A phenylalanine stands on a helix of the target, a helix-turn-helix domain-containing protein from Bacteroidales. Its ring meets both a loop and a helix of a 71-residue minibinder. All structures and binding outcomes here come from computation, and none from experiment.

Target sequence: MKYTFEKKFNIVSRVKAGCPIRQLAKENNLHENKILDWVRLYDRYGVDILRKRSKIKPTSDFKEQVVRELLEKGLPLSHALIKYRISRTALEGWVRTVRKHG

Starting binder: SLEERVMRAAYRRIVSIIARPLAEPHMRKFLKNIIRVYLEKKGLKLSEETIERLAERAYRMARRYYERRSQ

Structure prediction before any mutation:
């Protein structure tokens, strides 16, 4: 378990309060993009998006569709996370798997 | 006063960025973070006890604001 709801909420609230994301990334040993992803999800879907409860098991076809949008259609990874509500870690893993197996 | 200005700034900030109120503990945490950032940017310091009190005051103002809008 990497990040609790309360940890994510505290970070998001500090960003929205005006704390620089670079400072927060350094303080929490996180990549800035991860914090940006949380803030963008919060802004679009509200606070409950930070509570990851159940998992939808994606099919191989769905994973390939999403990866194709990133690699062939130029959809930025940050937009795909928001559009499909998937974690950055999962999406990055899907991309690596597709690239490795061609 | 400084404390009144800080409390009012926090109130204005939270109602501008949160359209629907969160549960009280999260609203108060959000307000405390707003106050901490405000103080840091101004180079000011207040005790945590004072920050908590100001967040509580700002929360009561925000609660009244949200109640009026839901009517």
């Amino acid at each position: 378990m990497k990040y609790t709801f309360e940890k994510k909420f505290n970070i998001v609230s500090r960003v929205k309060a005006g704390c620089p994301i670079r400072q927060l990334a350094k303080e929490n040993n996180l990549h800035e993009n991860k914090i940006l992803d949380w803030v963008r999800l919060y802004d679009r879907y509200g606070v409950d998006i930070l509570r990851k409860r159940s998992k939808i098991k994606p099919t191989s076809d769905f994973k390939e569709q999403v990866v194709r949008e990133l690699l062939e259609k130029g959809l930025p990874l940050s937009h795909a996370l928001i559009k499909y509500r998937i974690s950055r870690t999962a999406l990055e893993g899907w991309v690596r798997t597709v690239r490795k197996h061609g | 006063s400084l404390e009144e200005r800080v409390m009012r700034a926090a109130y204005r900030r939270i109602v501008s960025i949160i359209a629907r109120p969160l549960a009280e503990p999260h609203m108060r945490k959000f307000l405390k973070n707003i106050i901490r950032v405000y103080l840091e940017k101004k180079g000011l310091k207040l005790s945590e006890e004072t920050i908590e009190r100001l967040a509580e005051r700002a929360y009561r103002m925000a609660r009244r604001y949200y109640e009026r809008r839901s009517q």

That phenylalanine is the target's F9, initially touched by the binder's L22, H26, K29 and F30. Every edit below is made in the binder, and each mutant is compared with the reference, the best design so far.

## Mutant 1

What happens with F30L and N33W, both in helix 2? The modelled interface deteriorates sharply, and no reliable pose emerges. In the reference, F30 lies against target F9, S13 and K16, while N33 hydrogen-bonds to target N10 and S13. Losing the ring or replacing the small amide with a bulky indole could each be responsible.

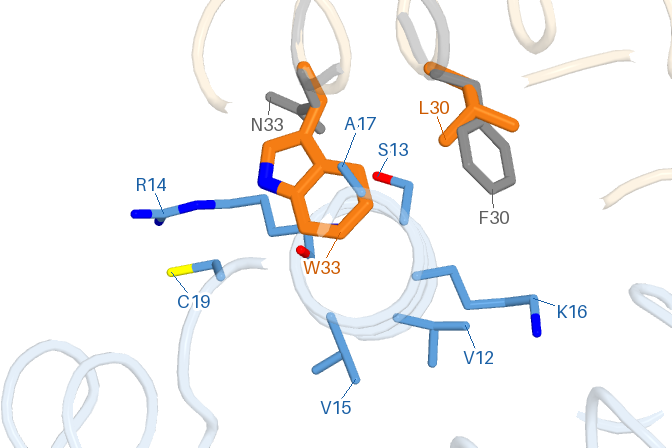
N33W and F30L overlaid on the earlier pose near target S13, R14 and K16, with old side chains gray, new ones orange and target residues blue. In every panel, a dashed line is a polar contact in that particular model; some don't hold up in repeat predictions, and the text doesn't count them.

## Mutant 2

How does V37D, further along helix 2, fare? It is predicted to be severely damaging, leaving the binder without a dependable placement. V37 rests on target A17 and G18, which have no side chains able to compensate a charge, so burying aspartate there is probably costly.

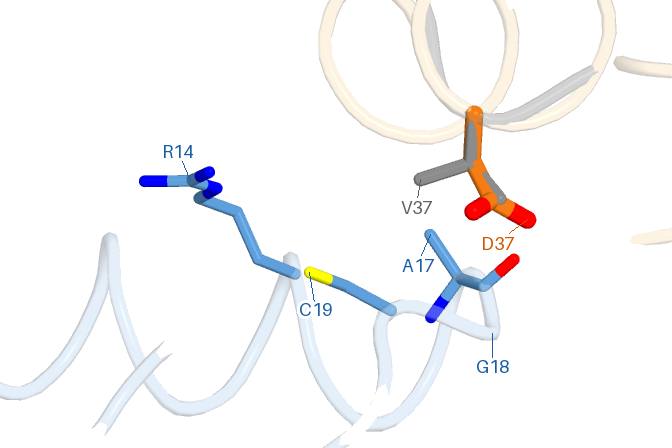
V37D overlaid on the earlier pose, near target A17 and G18.

## Mutant 3

What follows from F30W with V37I? Predicted binding is far weaker, with no trustworthy pose. Both edits keep hydrophobic character but add bulk, one against target F9, S13 and K16, the other against target A17 and G18. Crowding at either spot is plausible.

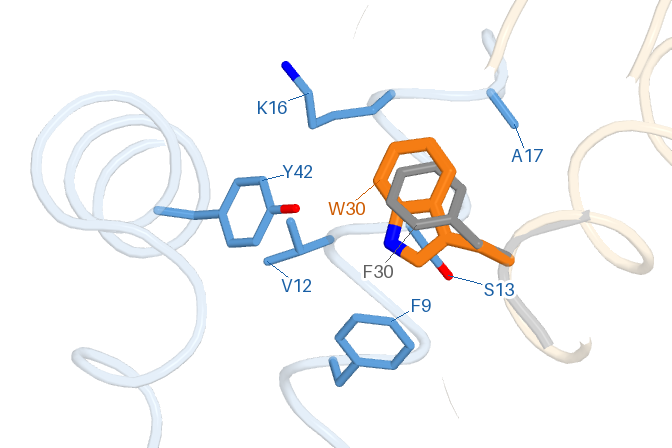
F30W overlaid on the earlier pose, near target F9, S13 and K16.

## Mutant 4

What about I17T in helix 1 with K29P in helix 2? The pair is predicted to be highly damaging, and docking becomes uncertain. Threonine puts a hydroxyl where I17 touches target K16. Proline removes K29's salt bridge to target E6 and may distort the helix, though neither edit is isolated.

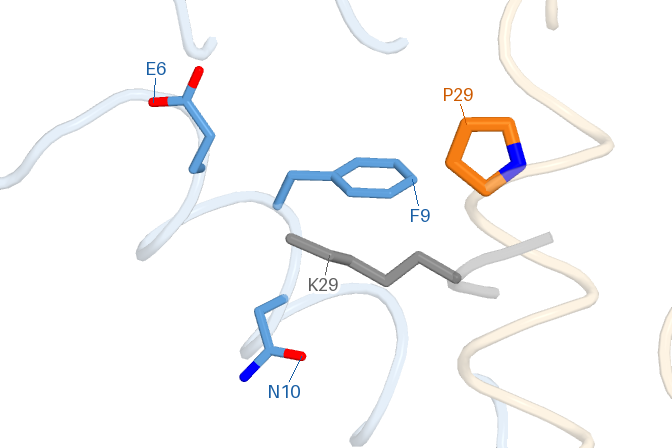
K29P with target E6, F9 and N10.

## Mutant 5

What does I18Q do in the binder's loop? The modelled interface improves. Isoleucine only grazes target Y42, whereas glutamine lies against it and forms a hydrogen bond. The longer, polar side chain seems to suit a tyrosine, which offers both a ring and a hydroxyl. I18Q joins the reference.

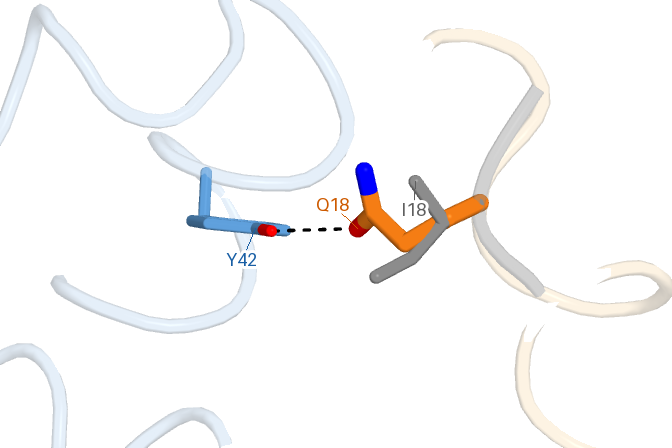
I18Q with target Y42.

## Mutant 6

How does Q18E compare? It is predicted to be tolerated, with little change. Glutamate keeps the packing and hydrogen bond with target Y42, and binder V37 picks up target C19. Similar shape and hydrogen-bonding ability apparently matter more than charge. The reference retains Q18.

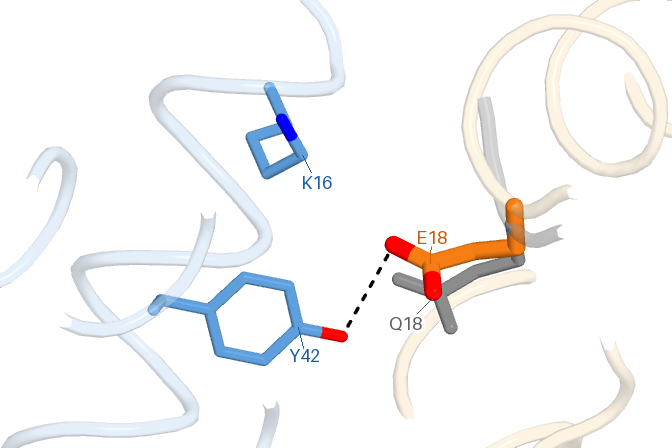
Q18E with target K16 and Y42.

## Mutant 7

What is the effect of H26Y in helix 2? Predicted binding is about the same. Tyrosine still covers target F5 and F9 but lacks histidine's hydrogen bond to target E6, suggesting that this bond is dispensable. H26 stays in the reference.

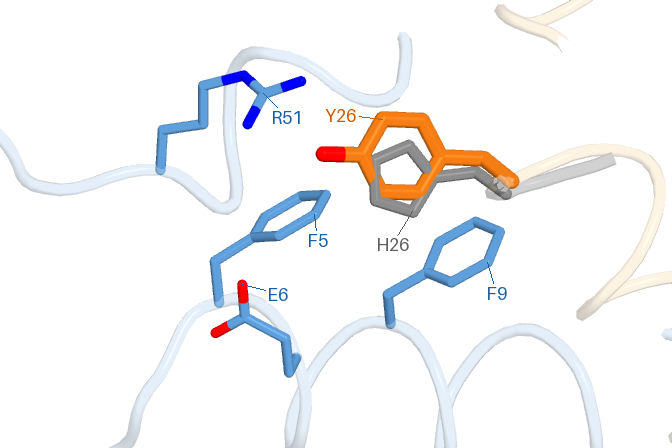
H26Y with target F5, E6 and F9.

## Mutant 8

Where does I34F, in helix 2, lead? The modelled interface deteriorates greatly, and no convincing pose remains. I34 sits against the small target A17, where a rigid aromatic ring may be too large to let the helices approach.

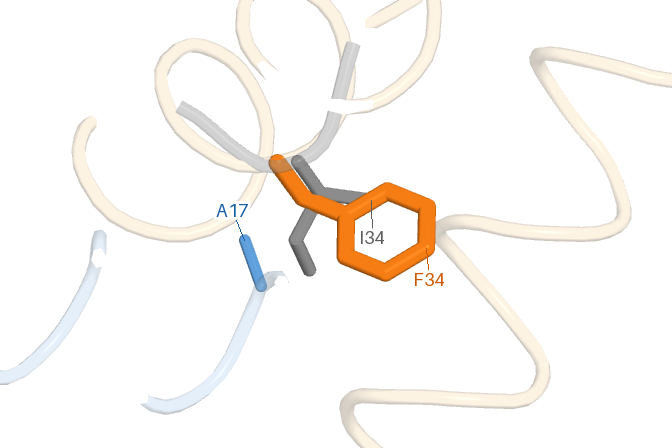
I34F with target A17.

## Mutant 9

How do Q18K and K29G act together? Predicted binding is much weaker. Lysine loses the contacts with target Y42, while glycine gives up the salt bridge to target E6 and only brushes target F9. Binder V37 also leaves target G18. New contacts from binder H26 to target V47 and R51 evidently do not compensate, and the two edits' shares are unknown.

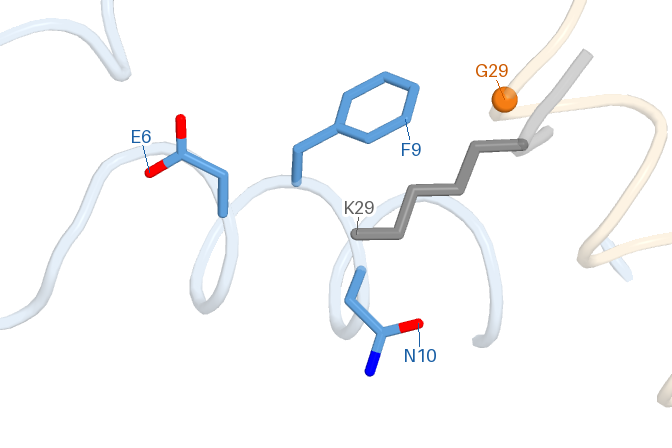
K29G with target E6, F9 and N10.

## Mutant 10

What comes of L22W in the loop? It is predicted to be very damaging. Leucine nestles against target F9 and V47, but tryptophan makes no lasting contact, and binder Q18 stops packing against target Y42. The indole probably cannot fit and displaces the loop.

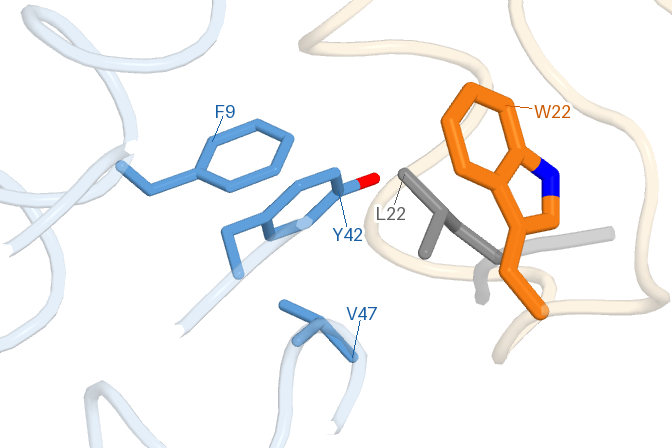
L22W with target F9, Y42 and V47.

## Mutant 11

What does F30L do alone? Predicted binding is far weaker. Leucine keeps only target S13, losing target F9 and K16, and binder N33 loses its hydrogen bond to target N10. Phenylalanine's broad ring appears necessary to span this patch. This edit could by itself account for the first mutant's outcome.

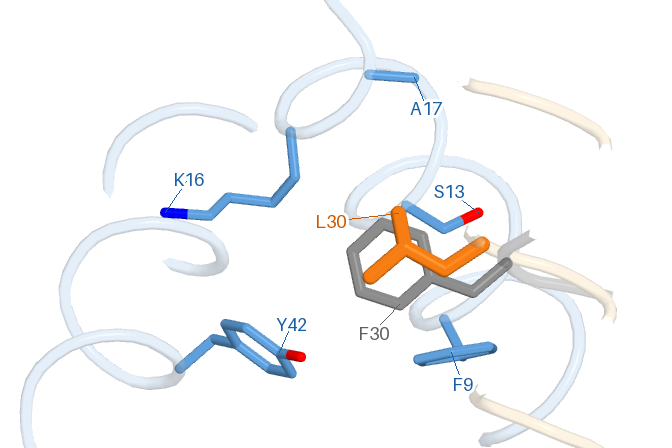
F30L with target F9, S13 and K16.

## Mutant 12

How do I17V in helix 1 and P25R in helix 2 fare? Together they are predicted to be advantageous. V17 still packs against target K16 and adds a backbone hydrogen bond to it. Neither residue at position 25 touches the target consistently here, although replacing proline may alter the start of the helix. Credit cannot be divided, and both edits enter the reference.

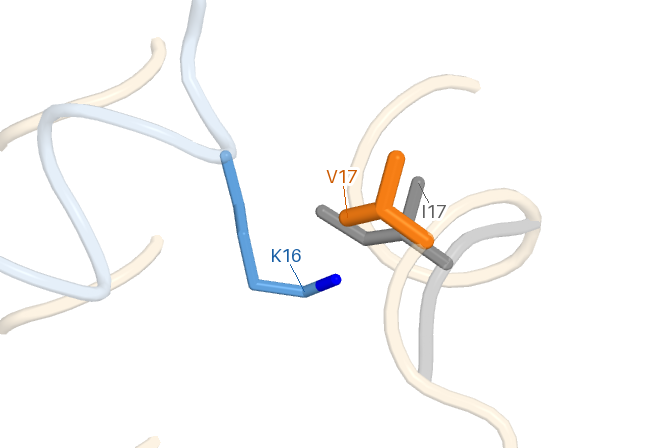
I17V with target K16.

## Mutant 13

What results from Q18A with H26A? The modelled interface deteriorates drastically, with no settled pose. Alanine's methyl group is presumably too short to replace either Q18's contacts with target Y42 or H26's with target F5, E6 and F9. Which loss matters more is unresolved.

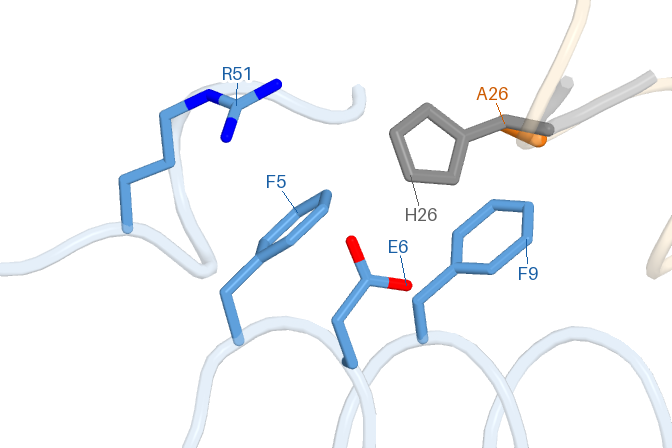
H26A overlaid on the earlier pose, near target F5, E6 and F9.

## Mutant 14

What happens when F30L accompanies I34L? Predicted binding is much weaker, and the binder's placement is unreliable. Position 30 loses the ring that reaches target F9 and K16, and position 34 changes its branching against target A17. Since F30L alone is predicted to be very damaging, this says little about I34L.

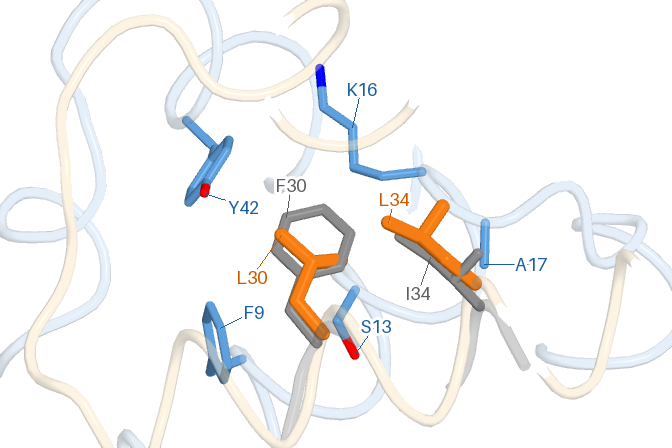
F30L and I34L with target F9, S13, K16 and A17.

## Mutant 15

What about L22A with K29W? The combination is predicted to be severely damaging and yields no credible pose. Alanine shortens the side chain that meets target F9 and V47, and tryptophan cannot form a salt bridge with target E6. Either change might suffice.

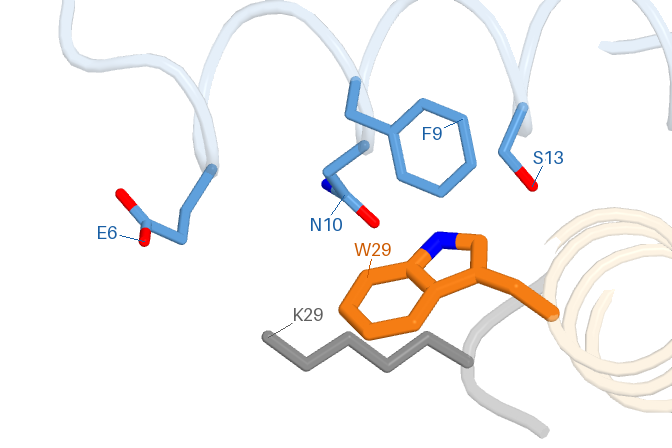
K29W with target E6, F9 and N10.

## Mutant 16

How does F30D behave? The modelled interface deteriorates steeply, leaving no clear docking arrangement. Aspartate might in principle pair with target K16, but it cannot reproduce the ring's packing across target F9, S13 and K16, and burying its charge is probably unfavorable.

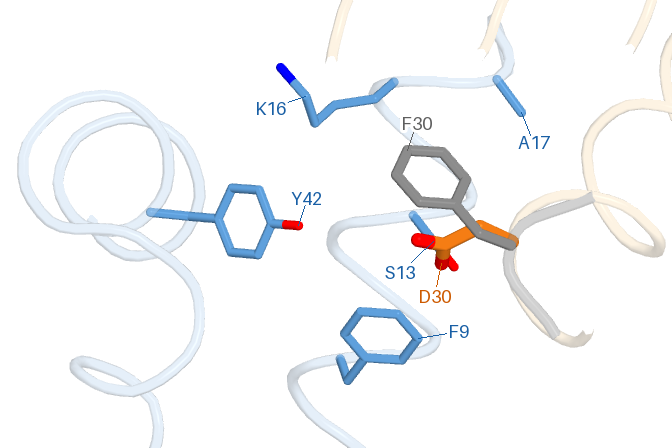
F30D overlaid on the earlier pose, near target F9, S13 and K16.

## Mutant 17

What do E24P and H26L bring to helix 2? Predicted binding is stronger. Leucine keeps the packing on target F5 and F9 without the hydrogen bond to target E6, consistent with a mainly hydrophobic role here. Position 24 has no persistent target contact before or after, but proline may steady the helix's first turn. Either could contribute, and both are carried into the reference.

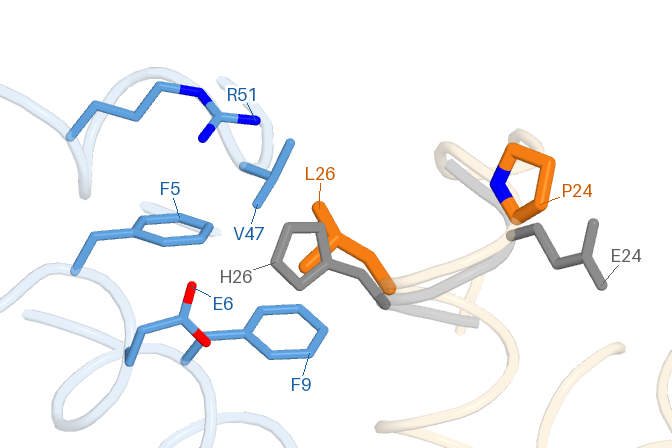
H26L and E24P with target F5, E6 and F9.

## Mutant 18

What follows from Q18V with F30S? The pair is predicted to be highly damaging, with no secure pose. Valine's side chain cannot hydrogen-bond to target Y42, and serine is probably too small to span target F9, S13 and K16. This fits the other substitutions of F30, though Q18V may contribute.

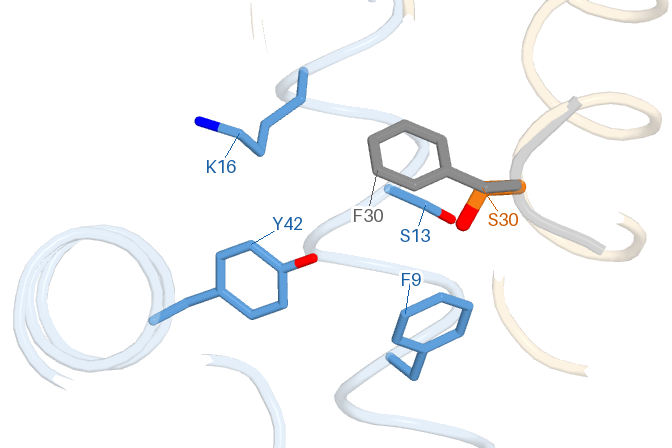
F30S overlaid on the earlier pose, near target F9, S13 and K16.

## What the target wants

The best design is mutant 17, carrying I17V, I18Q, E24P, P25R and H26L. Its predicted binding is far stronger than the starting binder's, and its interface is modelled with confidence.

Final binder: SLEERVMRAAYRRIVSVQARPLAPRLMRKFLKNIIRVYLEKKGLKLSEETIERLAERAYRMARRYYERRSQ

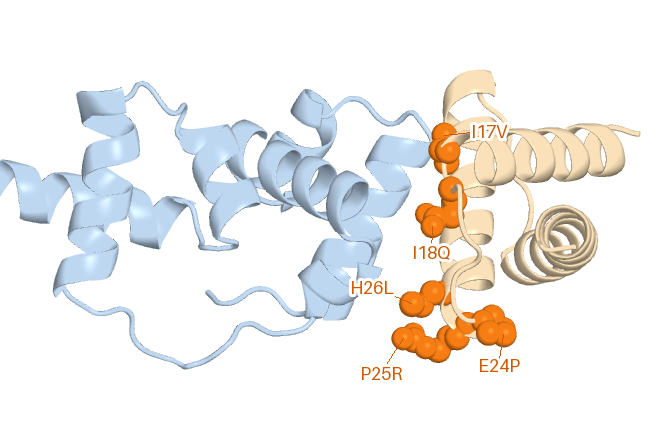
The final complex, with the target pale blue, the binder pale orange and side chains that differ from the start as orange spheres.

The predictions favor a fitted hydrophobic cluster around target F9: phenylalanine at binder position 30, leucine at 22, and leucine at 26, where histidine and tyrosine also serve. Compact hydrophobic residues suit the neighboring surface, with binder V17 against target K16, I34 against target A17, and V37 across target A17, G18 and C19.

At binder position 18, they favor glutamine or glutamate to hydrogen-bond with target Y42. In the final model, binder R25 and K29 both form salt bridges with target E6, binder N33 hydrogen-bonds to target N10 and S13, and binder K41 to the backbone of target G18, although none of these is tested alone.

The predictions argue against replacing the binder's F30, placing large aromatics at 22 or 34, or putting aspartate at 37.